The target is a DUF5615 domain-containing protein from Sphingobacteriaceae.

Target sequence: MAIIASYEIRIITDENISWRLKKLLPSWDILPVNEIAPHERLSDIRIWQFAKANGYSILTFDEDFRELQNLYSFPPKIIWLRTGNVNTKAISDLLSRSRNSIVQFIQDYSLGVFELYL

Starting binder sequence: NEYYRFQIRQLKSAIAFAKKLLRKLIRKYKKSKSKKEKAKLKDQIALVIALIKRKKIYLAQAKENLRLSQ

Backbone model:
Amino acid sequence: MAIIASYEIRIITDENISWRLKKLLPSWDILPVNEIAPHERLSDIRIWQFAKANGYSILTFDEDFRELQNLYSFPPKIIWLRTGNVNTKAISDLLSRSRNSIVQFIQDYSLGVFELYL
Amino acid sequence: NEYYRFQIRQLKSAIAFAKKLLRKLIRKYKKSKSKKEKAKLKDQIALVIALIKRKKIYLAQAKENLRLSQ
């Protein structure tokens, strides 16, 4: 029998987001990119390909993932932190406040990018 | 109602960024001296144009959904 992990929100965090975010949001399926490839820095396209294949959205500060989506569409979807420099607790609080909108966004066939602001 | 307003904001932003990328690709196409690179850029330009067209349709739908919800 297959084991099914049933998370509403599954995200890969790029190297600029602390792995500690996973601890602050235990009900979210958070996969830091360093756990995918602990011995190398994955290029943005490789992160993109992994996220698509495994059903993850990408949480990032980086505009470059939006450009990839413009060329290759979604999935994967992008949660784009337009917050400037903030600590991990601030990211966690912002994501928690936006949880219901993020769930709706993940199911929304018209949108591929969720822009988050403070 | 609140989500439709969010959809509209995000679709407008998505269109703006797609237009920015389109301008970037056209500039690269005009500057390129490589036949192989020009062919790749031409394909990418076509994809982004189709993307903008589709997002404009979604934007119109979201605006109508908001109007009907009020």

All structures and binding effects described here are computed, and none has been measured.

The first variant, L21I in helix 1 of the binder, is predicted to bind far worse than the starting design. L21 lies against target residues E67, N70 and L71, whereas I21 reaches only E67 and N70. Binder F17 also loses contact with target W80. Since the two side chains are equal in size, the likely cause is shape: isoleucine branches next to the backbone and places less bulk toward L71.

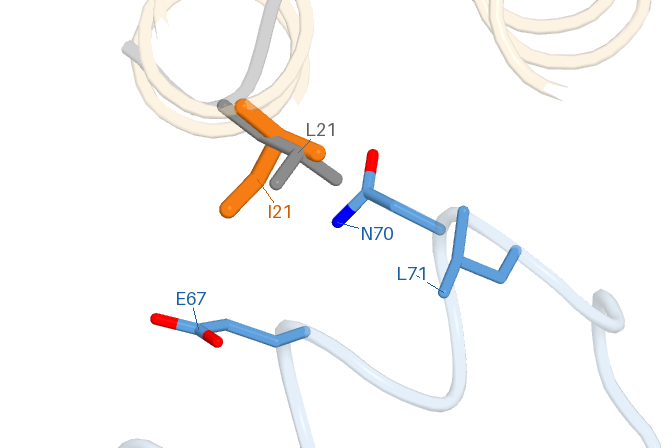
L21I, with the old side chain in gray, the new one in orange and target E67, N70 and L71 in blue. In every panel, a dashed line is a polar contact in that particular model; the description keeps to bonds found in a majority of the models.

Together, F6N in helix 1 and L51K in helix 2 are predicted to impair binding. F6 rests on target L111 and F114, while the smaller, polar N6 only grazes F114. K51 trades the leucine's contact with target N70 for a hydrogen bond to S73. Lost hydrophobic contact is a plausible cost, but the effects of the two mutations cannot be separated.

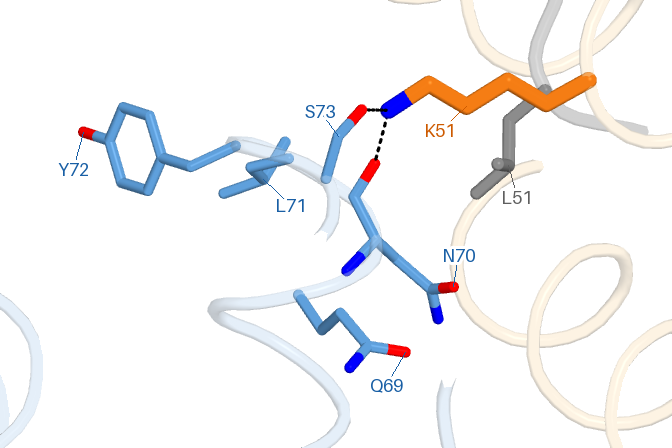
L51K beside target Q69, N70, L71, Y72 and S73.

The helix 1 pair A18S and K24G is predicted to impair binding severely. In the starting design, A18 lightly touches target N70, and K24 forms a salt bridge with target E67. The variant cannot be placed reliably on the target, so its contacts are unknown. Glycine removes the charge and tends to destabilize helices, though the serine may also contribute.

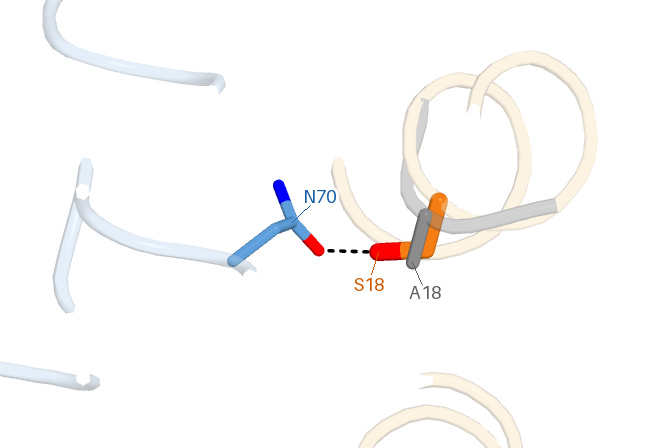
A18S near target N70.

With K20Y in helix 1, the design is predicted to bind worse. The salt bridge from K20 to target E63 disappears, and the uncharged tyrosine finds no lasting partner. Binder F17 also separates from target E63 and W80, and binder L21 from target L71, suggesting that the charge pair helps seat this stretch of helix.

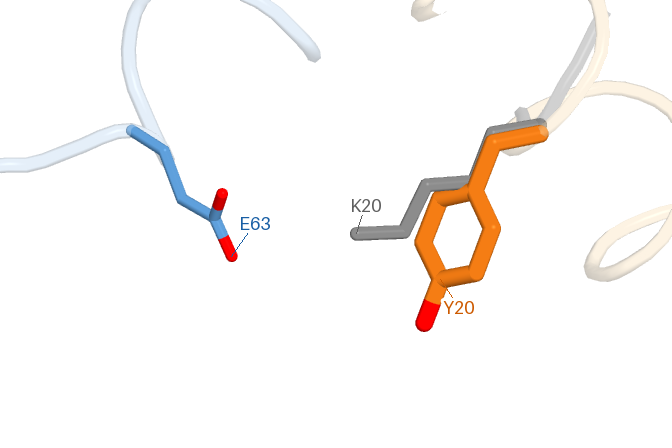
K20Y near target E63.

F17D, also in helix 1, is predicted to impair binding. The F17 ring spans target E63, R66 and W80. D17 instead makes a salt bridge with R66 and a hydrogen bond to target N70, while binder K20 loses its bridge to E63. The new polar bonds apparently do not compensate for the ring's broad contact.

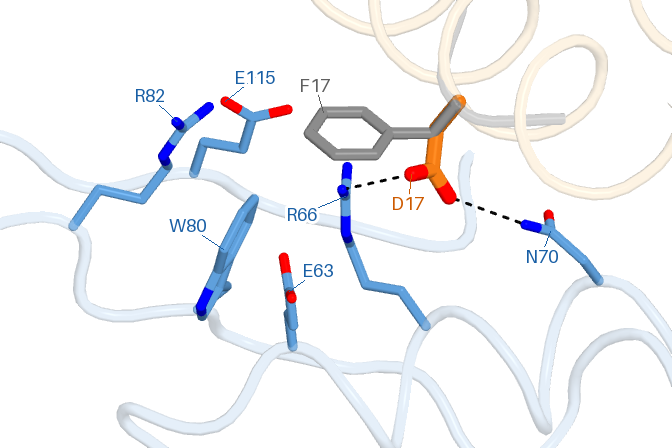
F17D among target E63, R66, N70, W80, R82 and E115.

The helix 2 variant Y58E is predicted to bind worse. Y58 lies across the target loop residues Y109 and S110, but E58 retains only S110. Hydrogen bonds appear from binder S13 to target R66 and from binder K55 to the S110 backbone, while binder Q10 leaves target L111. This loop seems better matched by an aromatic ring than by a carboxylate.

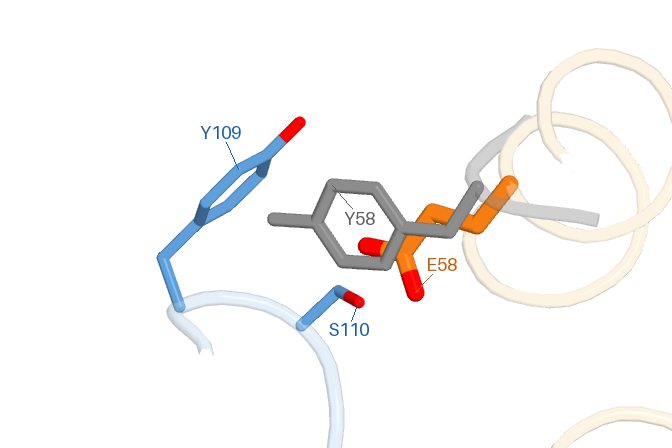
Y58E beside target Y109 and S110.

Q44I in helix 2 is predicted to impair binding greatly. Q44 sits against target L71, which I44 only brushes. Elsewhere, binder F6 loses target L111, and binder F17 and K20 both lose target E63. Although isoleucine is more hydrophobic, its shorter, branched shape may fit L71 less well than the flexible glutamine.

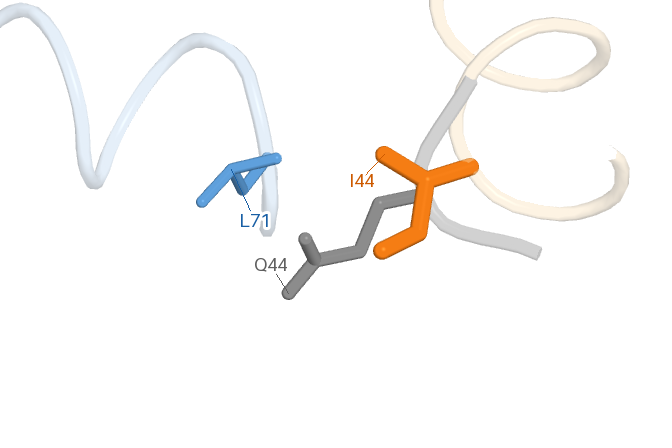
Q44I beside target L71.

A variant combining L21V with V48I in helix 2 is predicted to bind far worse. Of the leucine's contacts with target E67, N70 and L71, V21 keeps only a faint one with N70. V48 is marginally in contact with N70 and L71, and I48 with N70 alone. The result resembles that of L21I, another side chain branched near the backbone, but V48I may share the responsibility.

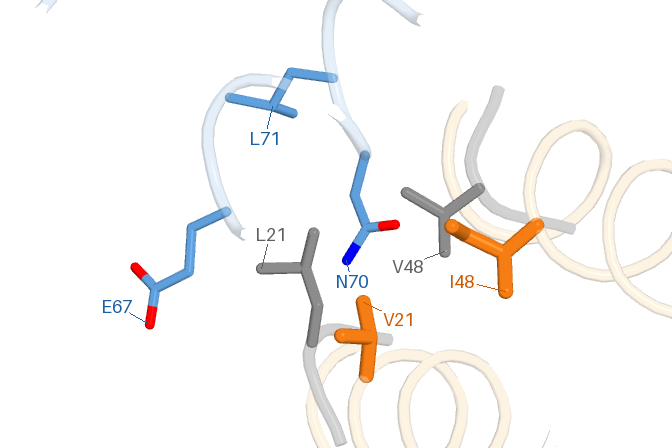
L21V and V48I with target E67, N70 and L71.

Y3N and F6L, near the start of helix 1, are together predicted to impair binding sharply. Y3 normally contacts target Q104 and hydrogen-bonds to D108, while F6 covers target L111 and F114. No dependable bound arrangement emerges for the variant. Removing both rings may leave this end of the helix poorly anchored, although neither mutation is tested alone.

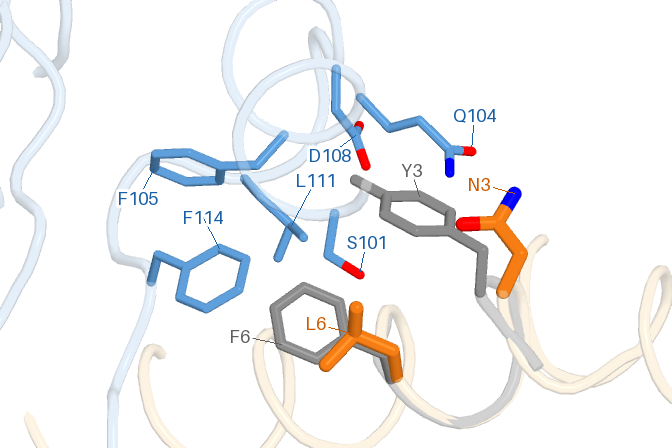
Y3N and F6L laid onto the earlier design's pose, with target S101, Q104, F105, D108, L111 and F114.

The design carrying L25K in helix 1 is predicted to bind worse. L25 just reaches target L71, and K25 has no persistent contact with the target. So small a change at the interface does not clearly explain the result.

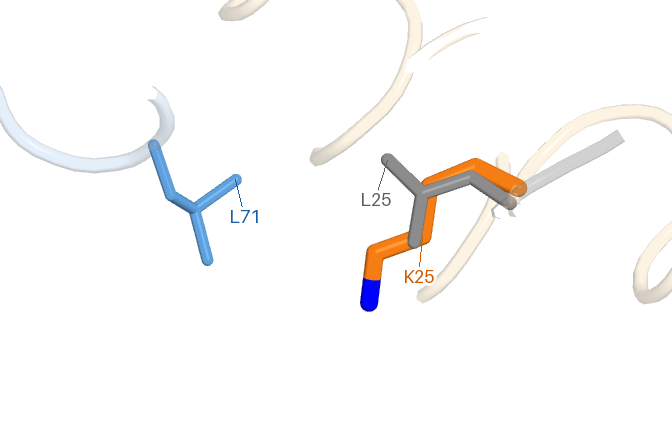
L25K near target L71.

L47K in helix 2 is predicted to improve binding. L47 skims target L71, whereas K47 holds no stable contact, and a hydrogen bond appears between binder S13 and target R66. Lysine may suit the edge of the interface better than leucine, but the contacts offer no direct explanation. This variant replaces the starting design as the best design so far.

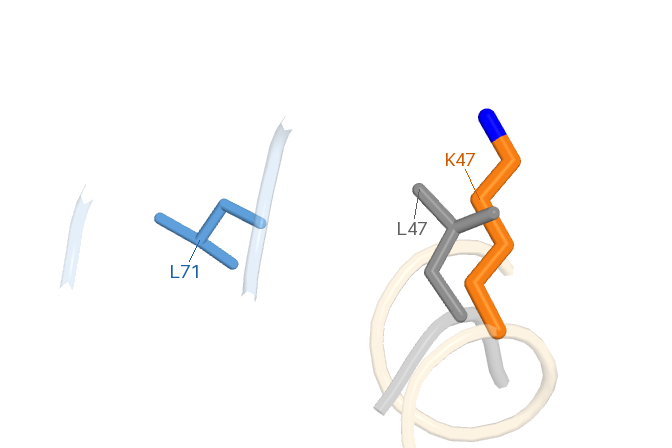
L47K near target L71.

On this new background, F17A is predicted to impair binding severely. Alanine keeps contact with target R66 but cannot reach E63 or W80. Binder Q10 loses target L111 and its hydrogen bond to the E115 backbone, and the salt bridge from binder K20 to E63 breaks. Taken with F17D, this suggests that a large side chain here supports the surrounding interface.

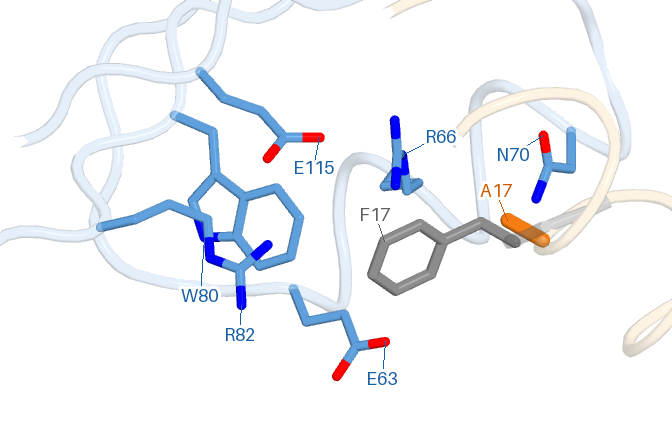
F17A among target E63, R66, N70, W80, R82 and E115.

L21F is predicted to leave binding about the same and is not retained. F21 meets the same target residues as leucine: E67, N70 and L71. Both side chains branch farther from the backbone than isoleucine or valine, which may be why both fit against this target helix.

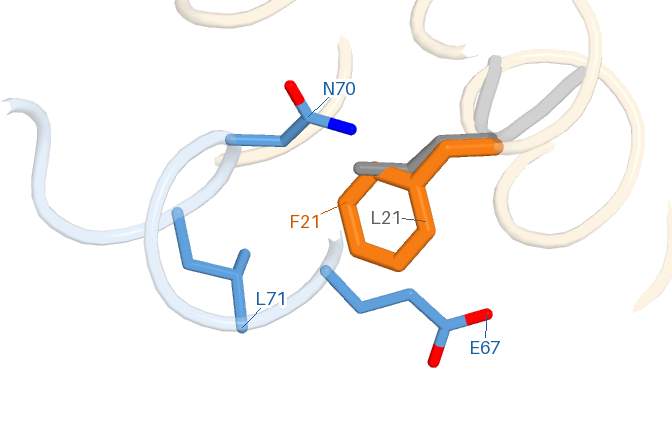
L21F beside target E67, N70 and L71.

The helix 1 variant A14D is predicted to bind better. A14 hardly reaches target R66, while D14 forms a salt bridge with it. Binder Y3 gains contact with target F105 and D108, and binder Q10 with target V113, although binder F17 loses target E63. Unlike F17D, this mutation pairs with the arginine without removing a ring, which probably explains the benefit. A14D joins L47K in the best design so far.

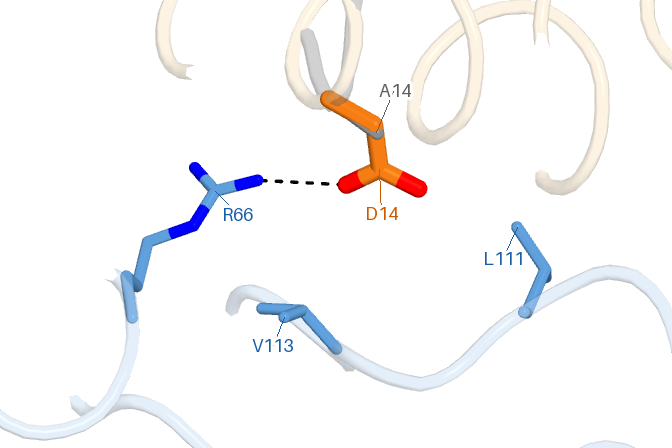
A14D with target R66, L111 and V113.

S32A, in the loop between the binder's helices, has essentially no predicted effect on binding. Neither serine nor alanine makes a sustained contact with the target, and the mutation is not carried forward.

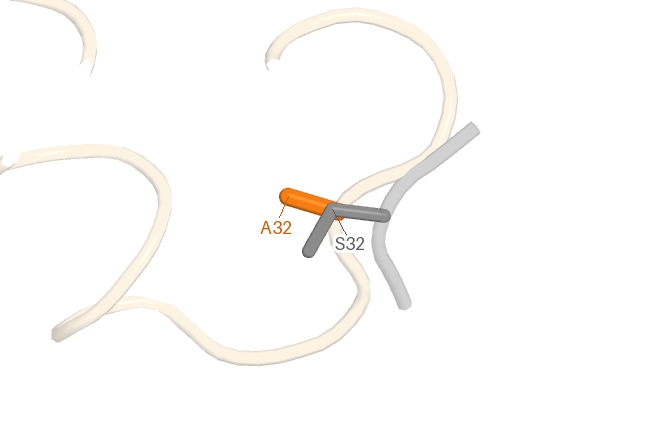
S32A, with no target residue close enough to be drawn.

L21F combined with L51S is predicted to improve binding. F21 again covers target E67, N70 and L71, while S51 preserves the leucine's contact with N70 and adds a hydrogen bond to it. Binder F17 now meets target E63 and E67, and binder K47 meets L71, but binder Y3 and Q7 lose target F105 and L111, respectively. The neutral result for L21F alone hints that the serine matters, perhaps because its hydroxyl suits the asparagine amide. That comparison predates A14D, however, and the mutations may act jointly. Both enter the best design so far.

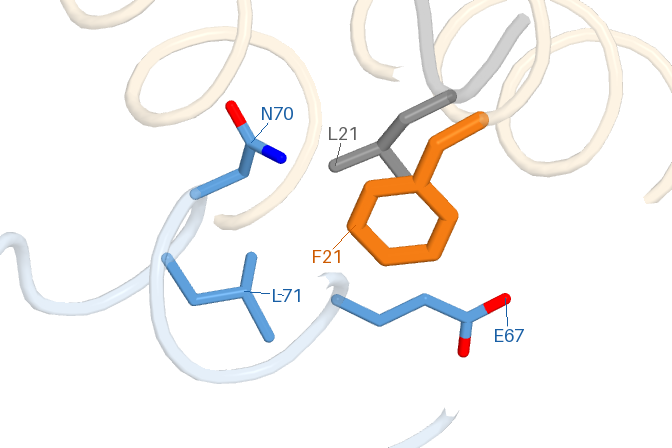
L21F with target E67, N70 and L71.

With Q7F and K20L in helix 1, the design is predicted to bind far worse. F7 lies against target D108 and L111 but cannot reproduce the glutamine's hydrogen bond to D108. Binder Y3 also loses its bond to D108, and binder F6 loses L111. K20, by now only fleetingly in contact with target E63, becomes a leucine with no regular partner. Depriving D108 of hydrogen bonds is a likely cost, though neither mutation is isolated.

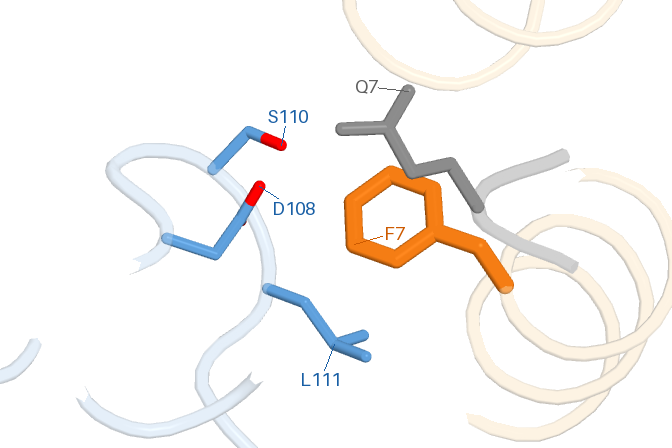
Q7F beside target D108, S110 and L111.

The pair F21V and K47Y is predicted to impair binding. V21 keeps target N70 but gives up E67 and L71, while Y47 contacts L71 as the lysine does. Binder S51 and K55 both lose hydrogen bonds to N70, and new bonds from binder Q10 and S13 apparently do not offset the losses. This fits the earlier results at position 21, without excluding an effect of K47Y.

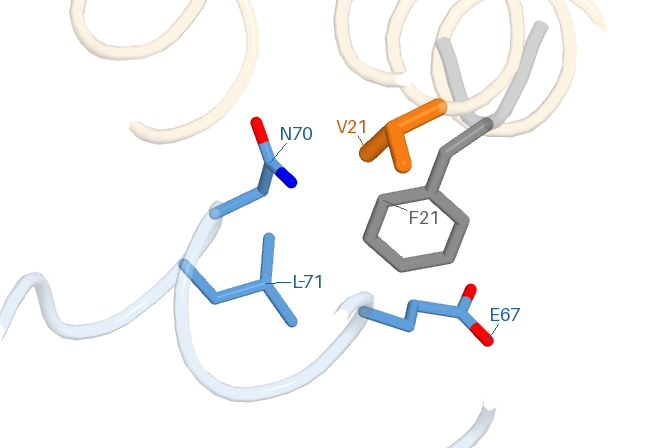
F21V beside target E67, N70 and L71.

A variant with L11F in helix 1 and Y58F in helix 2 is predicted to bind about as well as the best design so far. F11 keeps the leucine's contact with target L111 and adds S110. F58 rests on target Y109 and S110 just as tyrosine does, suggesting that the ring matters more than its hydroxyl, unless the two mutations offset each other. Neither is kept.

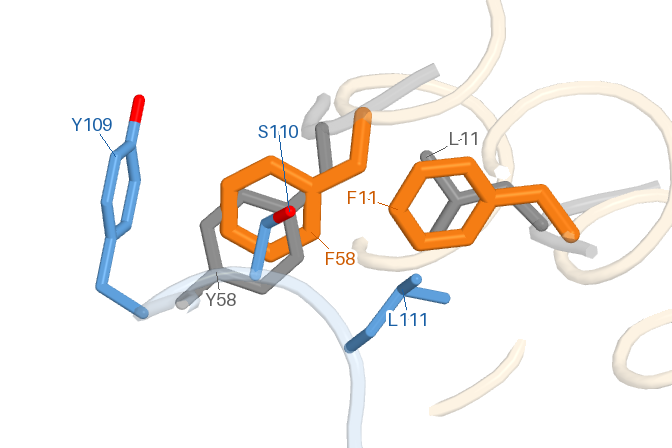
Y58F and L11F with target Y109, S110 and L111.

The best design overall carries A14D, L21F, L47K and L51S. It is predicted to bind far better than the starting design, and its interface is modelled with confidence.

Final binder sequence: NEYYRFQIRQLKSDIAFAKKFLRKLIRKYKKSKSKKEKAKLKDQIAKVIASIKRKKIYLAQAKENLRLSQ

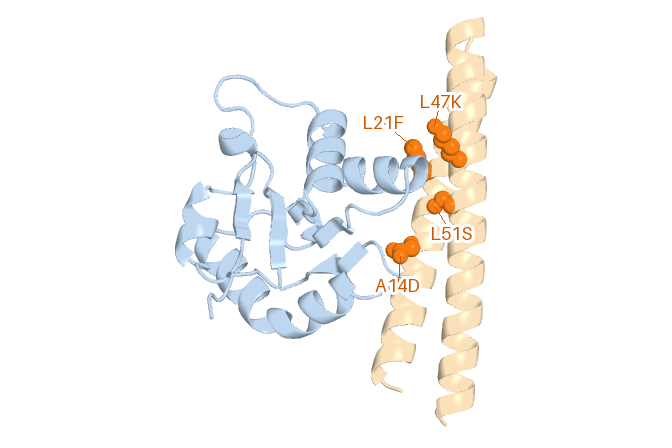
The final complex, with the target in pale blue, the binder in pale orange and side chains that differ from the start as orange spheres.

The predictions favor a binder whose first helix combines broad side chains with well-placed polar ones. Position 17 prefers phenylalanine against target E63, R66 and E67, and position 21 takes leucine or phenylalanine across target E67, N70 and L71. Aspartate at position 14 pairs with R66 and is favored despite the nearby negative charge of target E115. Evidence from paired mutations also supports keeping binder Y3 and Q7 as hydrogen-bond partners for target D108, binder F6 over target L111 and F114, and binder K24 opposite E67.

On the second helix, the predictions favor glutamine at 44 and lysine at 47 beside target L71, serine at 51 (alongside binder F21) to bond with target N70, and an aromatic ring at 58 against target Y109 and S110. They disfavor small side chains at 17, branching next to the backbone at 21 or 44, lysine at 25, and replacing binder K20 with tyrosine. Added hydrophobicity alone brings no predicted gain in these variants, and it is best avoided where it would remove a polar partner of the target's acidic residues.